# Side-chain replacements in a minibinder against EG849_04150

The starting design was a 75-residue helical minibinder modelled against the nucleoid-associated protein EG849_04150 from Flavobacterium.

Target sequence: MFGDLMGMMGKLKETQQKIEETKKRLDSVLIDEQSSDGLLKVTLTANRTVKSIEVDDSLLEDKEQLEDYLVLVMNKAIEKASKVNDAELGAVAQDGMPNIPGLDMFK

Starting binder sequence: SSPEEVVDALVEMAELIEEIAELGLEGLFEASFALFERLYELYREGGPAEELDEAAREARRHVERIRRRLERRRS

Modelled complex:
Amino acid sequence: MFGDLMGMMGKLKETQQKIEETKKRLDSVLIDEQSSDGLLKVTLTANRTVKSIEVDDSLLEDKEQLEDYLVLVMNKAIEKASKVNDAELGAVAQDGMPNIPGLDMFK
Amino acid sequence: SSPEEVVDALVEMAELIEEIAELGLEGLFEASFALFERLYELYREGGPAEELDEAAREARRHVERIRRRLERRRS
């Protein structure tokens, strides 16, 4: 029992380290989003850090309009970044999960 | 709950279980291992997100409570 747990812990810690490494790599993965008319463009990392916001001059004429554009585009960008983040981290986590010997005994 | 949070909880539970087993605390071992198995099954088999989140939180609360008890025993 303890030997099995030690082996599982080693594999879980390896998976933990791979997740950390993937999180660091995701800082270099860029996500672009924009409004349907292209007047507002944003770039985020897959860890949801904002890298840039590009605002067309036409949006500067109406503060409330710009604020509405920002809410829509930023939320869409965050959702897109989150999907990439979840996929990358989920794949690493699933690949590294060991079988639990105790589950076999109790079934 | 993110995959990272689940894996973190599983590692913390495994470390706690190892410590409990070395101390011969059979009742705590059984309780701790049951929580570990539940969380691992939920994640591996794709249980509902709400149940996964609750299991991960329960596991971390369990670790904190038991570690405080074990620290007092060493003092």

Binding was never measured; all structures and effects described here were computational predictions.

The binder's first helix lay along the target's N-terminal helix, with V7, L10, V11, A14 and I17 against a largely hydrophobic stretch from target L5 to I19. Binder E4 and E15 formed salt bridges with target K23 and K13, respectively. The second helix mainly faced the target's C-terminal region, including the loop bearing M97, I100 and L103. Each candidate was made from, and compared with, the best design so far, termed the baseline.

## F29L

Binder F29, in the second helix, rested against target M1. After F29L, the binder was predicted to hold the target about as tightly as the baseline did. Leucine kept no steady contact, suggesting that the ring's contact with the chain end contributed little. The baseline stood.

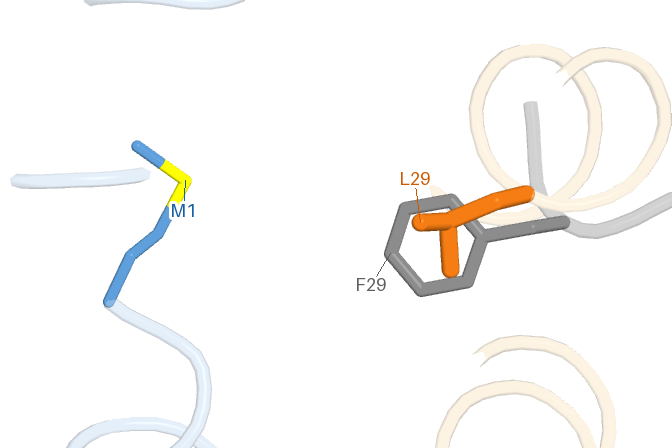
F29L beside target M1, with the old side chain gray, the new one orange and target residues blue. Throughout, dashed lines are the polar contacts of just the one model drawn; the text follows the consensus of the predictions, so the two can differ.

## A21M

Binder A21, late in the first helix, touched target F2. Carrying A21M, the binder was expected to bind as readily as before. Methionine met the same ring and found no new partner, so its extra length apparently added little. It was not retained.

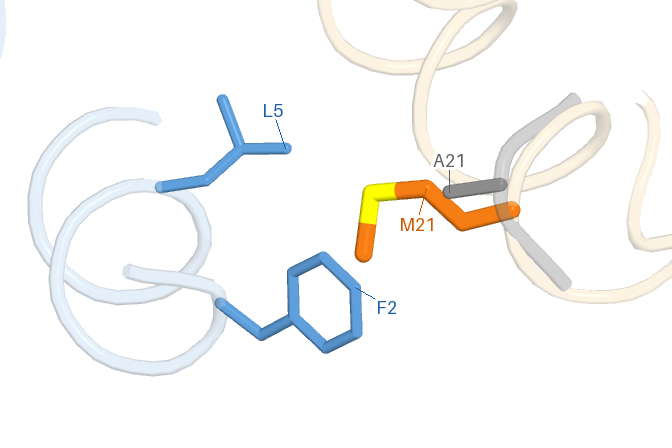
A21M with target F2 and L5.

## F33Y

Binder F33, in the second helix, lay against target F106. With F33Y, the model indicated more avid binding, and the candidate became the baseline. Tyrosine lay against target L103 instead. A ring with a polar tip may suit this loop, which offers both hydrophobic side chains and backbone groups.

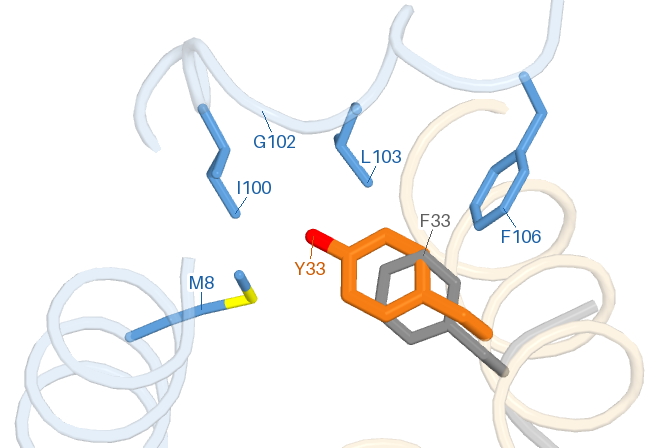
F33Y with target M8, I100, G102, L103 and F106.

## Y33I

The newly installed Y33, resting on target L103, was next replaced by isoleucine. The effect of Y33I was to lower predicted affinity, and tyrosine stayed. The complex could not be modelled with confidence. Since both aromatic residues had fared better, a short, branched side chain plausibly lacked the necessary reach or flat surface.

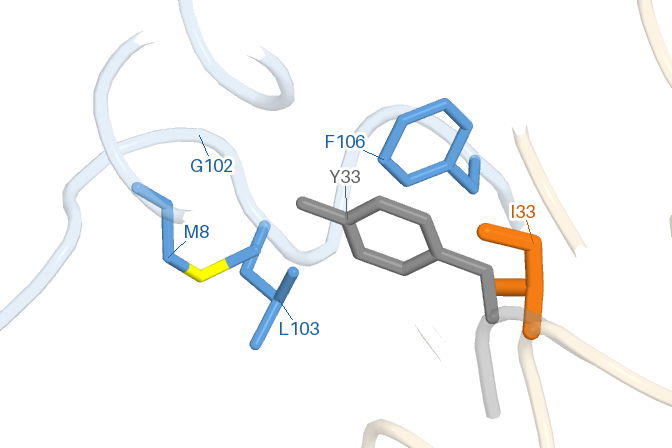
Y33I with target M8, G102, L103 and F106.

## Y40A

Binder Y40, in the second helix, hydrogen-bonded to the backbone of target M97 and P98 and contacted those residues, I100 and L103. After Y40A, the binder was predicted to grip more tightly, and this became the baseline. Alanine touched only target I100, while binder F29 and E30 now reached target L103. Removing the ring may have let the loop settle more favorably along the helix, outweighing the lost hydrogen bonds.

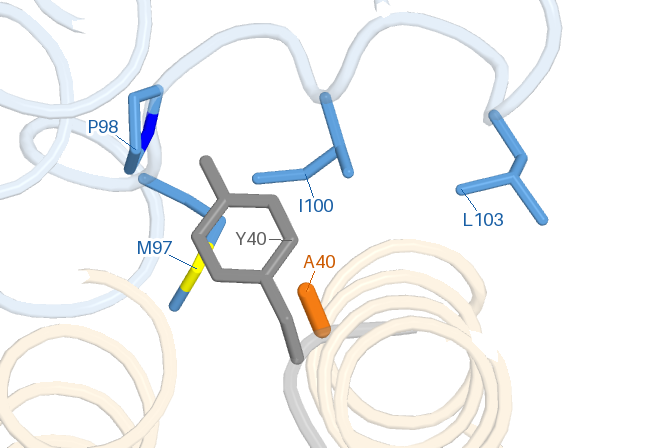
Y40A with target M97, P98, I100 and L103.

## A14L

Binder A14, midway along the first helix, touched target M9. Bearing A14L, the binder was expected to bind more readily, and the replacement was carried forward. Leucine engaged both target M8 and M9, probably filling hydrophobic space that alanine had left open. Binder Y33 also shifted from target I100 to P101.

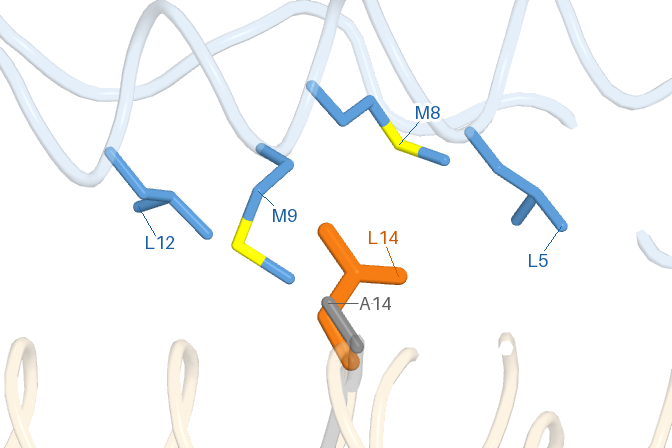
A14L with target L5, M8, M9 and L12.

## P48V

Binder P48 lay in a loop, without lasting target contact. With P48V, modelled binding was about as avid as before, and the baseline was kept. Valine also stayed clear of the target. The binder adopted a different pose, which the contacts did not explain.

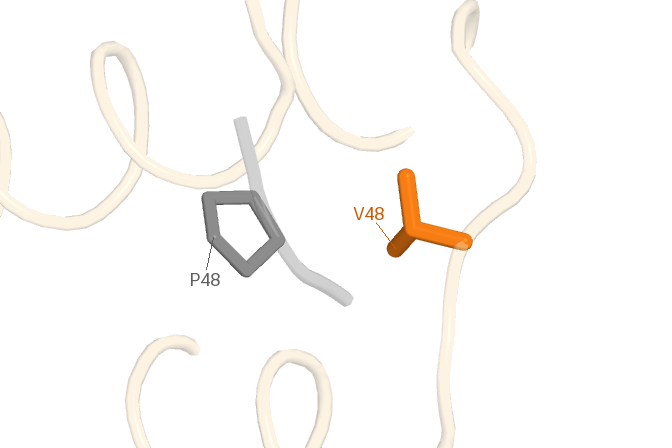
P48V, with the old binder laid onto the new pose and no target residue near enough to draw.

## P3S/L25E/A34R

Binder P3, at the start of the first helix, sat against target L89 and G90; neither L25, in a loop, nor A34, in the second helix, had a steady partner. Together, P3S/L25E/A34R raised computed affinity, and all three entered the baseline. S3 only grazed target L89, G90 and A93, E25 remained off the interface, and R34 reached target L103. Arginine's long aliphatic stem may have helped cover that leucine, but no single replacement could be credited.

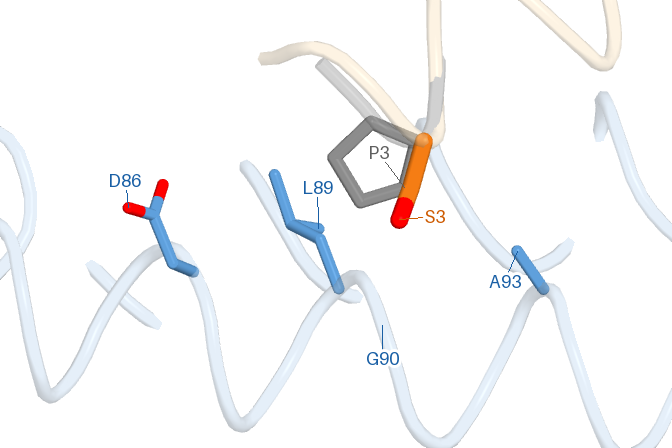
P3S with target D86, L89, G90 and A93.

## E4L

Binder E4, in the first helix, contacted target I19 and formed a salt bridge with K23, though it lay near the like-charged target E20. After E4L, the predicted hold was looser, so glutamate stayed. Leucine retained only the I19 contact. The salt bridge was apparently worth more than relief from the neighboring negative charge.

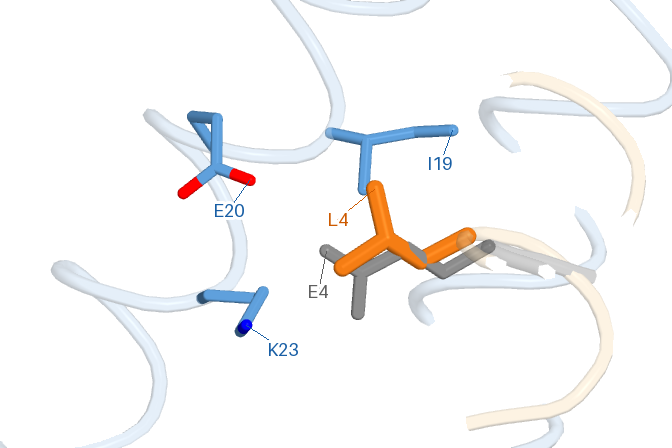
E4L with target I19, E20 and K23.

## A40Y

Binder A40 touched target I100, and this candidate restored the original tyrosine. Carrying A40Y, the binder was expected to bind far less readily, and alanine was kept. Tyrosine contacted target M8, M97, P98 and I100 and hydrogen-bonded to the P98 backbone, but binder L10 lost target M97 and binder I17 lost target L5. As in the earlier comparison, the ring seemed to gain local contacts at the expense of the wider fit.

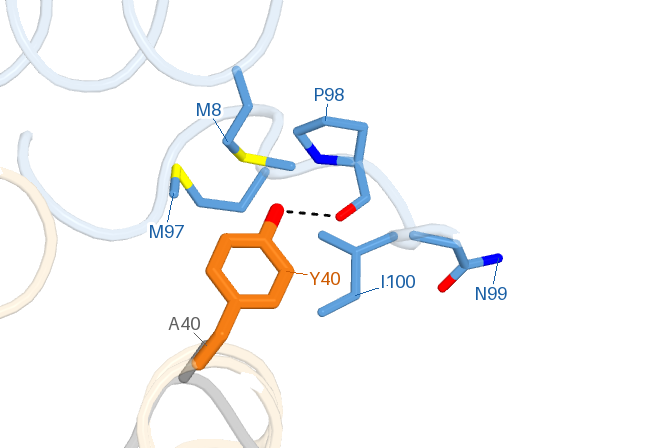
A40Y with target M8, M97, P98, N99 and I100.

## S1A

The binder's N-terminal S1 brushed target N85, D86 and L89. With S1A, the model suggested essentially unchanged binding, and the baseline stood. Alanine made no persistent contact, consistent with a terminus that contributed little.

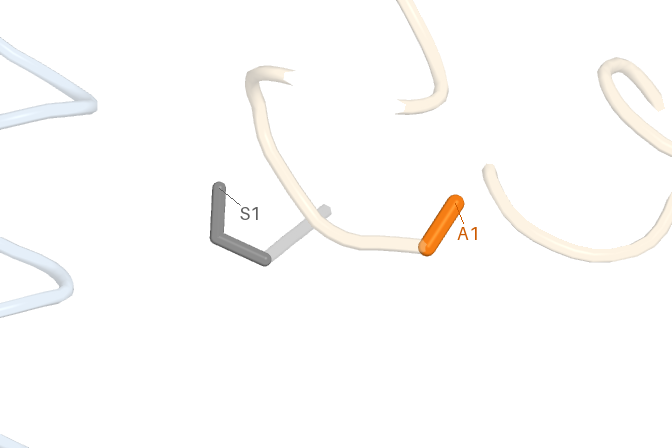
S1A, with the old binder laid onto the new pose and no target residue near enough to draw.

## E30N

Binder E30, in the second helix, lay against target L103. E30N left predicted affinity about where it was and was not adopted. Asparagine preserved the contact, which therefore seemed not to require a negative charge.

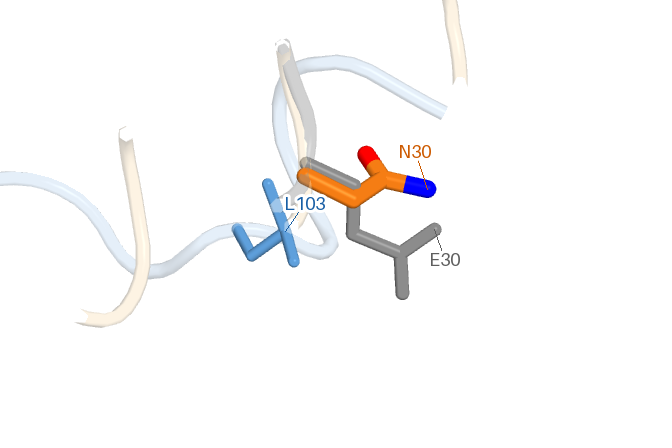
E30N with target L103.

## F36K

Binder F36, in the second helix, contacted target M8, L12 and I100, bridging the N-terminal helix and the C-terminal loop. After F36K, the binder was predicted to hold on far more loosely, and the candidate was discarded. Lysine merely skimmed target M8, and the first helix lost contacts with target L5, I19 and K23. A flexible, charged side chain was probably a poor substitute for a ring within this hydrophobic cluster.

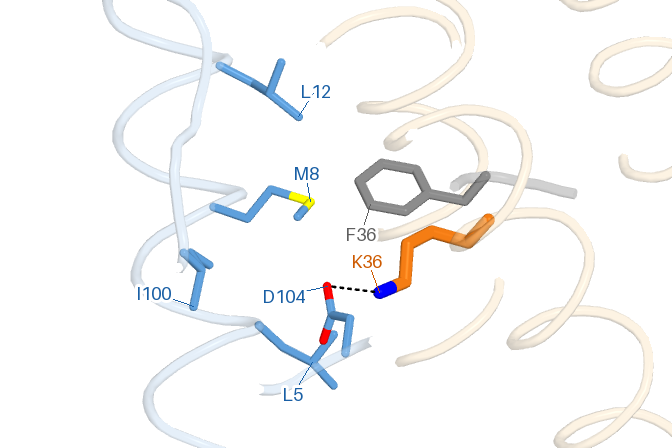
F36K with target L5, M8, L12, I100 and D104.

## L10R

Binder L10, in the first helix, sat against target L12 and M97. Bearing L10R, the binder was expected to bind much less readily, so leucine remained. No reliable arrangement of the complex emerged. Placing a large, charged group between nonpolar side chains would likely carry a heavy desolvation cost.

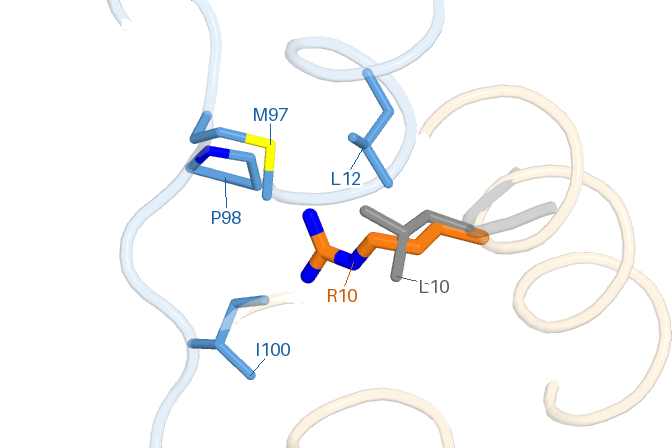
L10R, laid onto the earlier design's pose, with target L12, M97, P98 and I100.

## L14Y/E15L/E30D

Binder L14 contacted target M8 and M9, binder E15 touched target M9 and formed a salt bridge with K13, and binder E30 met target L103. With L14Y/E15L/E30D, modelled binding was far less avid, and the baseline was unchanged. The pose was too uncertain to interpret. Crowding at position 14, loss of the salt bridge or shortening at position 30 could each have contributed.

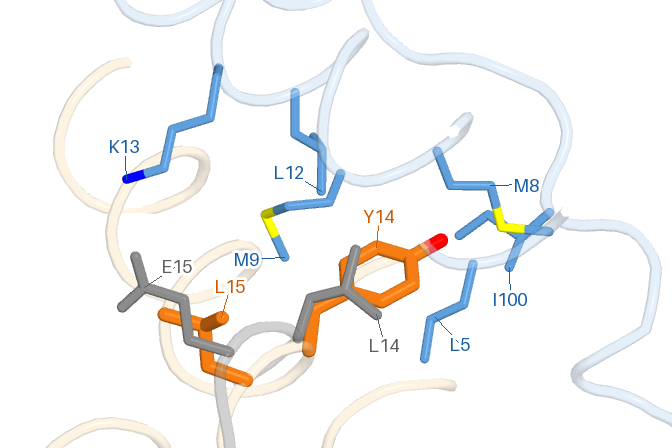
L14Y and E15L with target L5, M8, M9, L12, K13 and I100.

## L14Y

Binder L14, lying against target M8 and M9, was then replaced alone. L14Y sharply lowered computed affinity and was set aside. Tyrosine contacted target L5, M8 and M9 and hydrogen-bonded to the backbone of L5 and M6, but binder I17 and E18 both lost target L5. The ring may have displaced these neighbors. This replacement could by itself account for the preceding result, leaving the effects of E15L and E30D unknown.

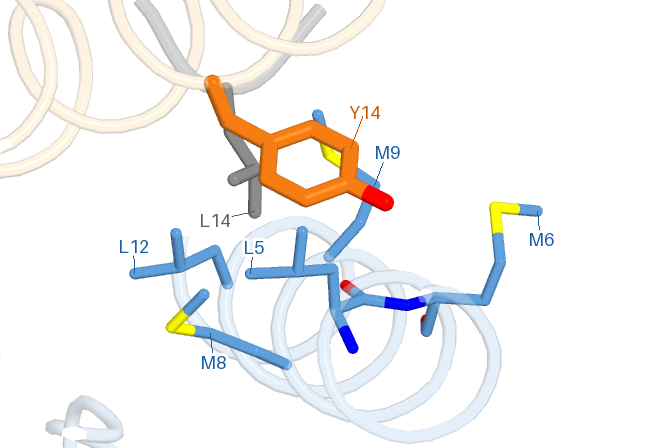
L14Y with target L5, M6, M8, M9 and L12.

## L14F

Phenylalanine was also tried in place of binder L14, beside target M8 and M9. After L14F, the predicted hold was much looser, and leucine again stayed. The ring reached target L5, M8 and M9, while binder I17 and E18 lost target L5 and binder A21 lost target F2. Aromatic bulk, rather than tyrosine's hydroxyl, thus seemed responsible: alanine apparently underfilled the site and rings overfilled it.

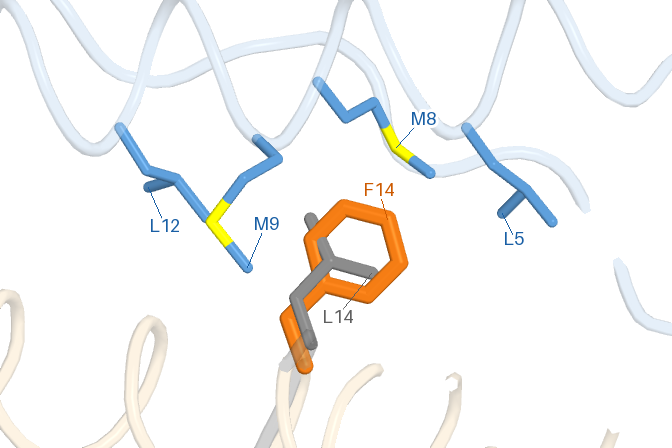
L14F with target L5, M8, M9 and L12.

## S3M

Binder S3 made only glancing contact with target L89, G90 and A93. Carrying S3M, the binder was expected to bind far less readily, and serine was retained. Methionine pressed against target G90 and A93, while binder Y33 lost target P101 and binder F36 lost target L12. A side chain longer than serine or proline may have levered the partners out of alignment.

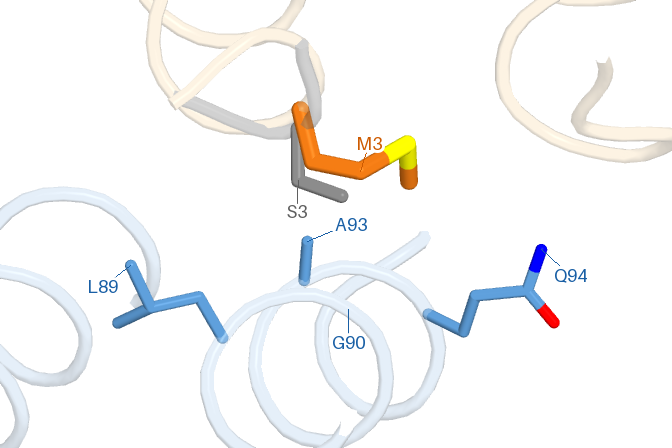
S3M with target L89, G90, A93 and Q94.

## The resulting design and the target's preferences

The best design carried P3S/A14L/L25E/F33Y/A34R/Y40A. It was predicted to bind far better than the starting design, with a confidently modelled interface.

Final binder sequence: SSSEEVVDALVEMLELIEEIAELGEEGLFEASYRLFERLAELYREGGPAEELDEAAREARRHVERIRRRLERRRS

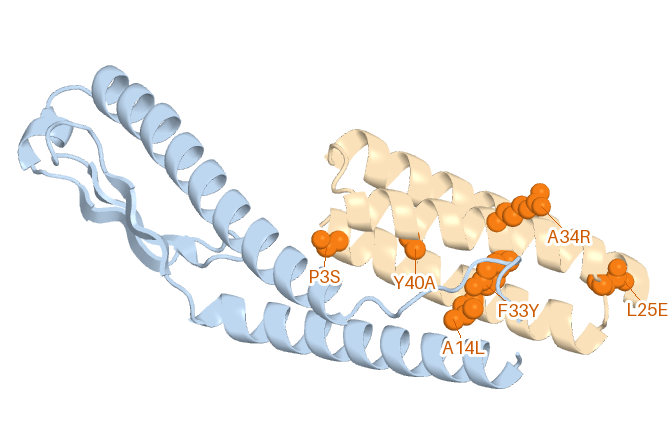
The final complex, with the target pale blue, the binder pale orange and side chains differing from the start as orange spheres.

The predictions favored a hydrophobic core formed by binder L10, L14 and F36 against target M8, M9, L12, M97 and I100. Lysine at binder position 36 and arginine at 10 were strongly disfavored, as were aromatic rings at 14. Along the target's loop, the preference was for alanine at binder position 40 and tyrosine at 33, which in the final model lay against target P101 and L103 and hydrogen-bonded to the P101 backbone.

At the edge, the predictions favored keeping binder E4 paired with target K23 and avoiding a long side chain at binder position 3. Binder positions 1, 21, 29, 30 and 48 tolerated the single replacements tried, without benefit. Overall, the models favored side chains sized to preserve the fit of both helices over bulky ones that added contacts locally and cost others elsewhere.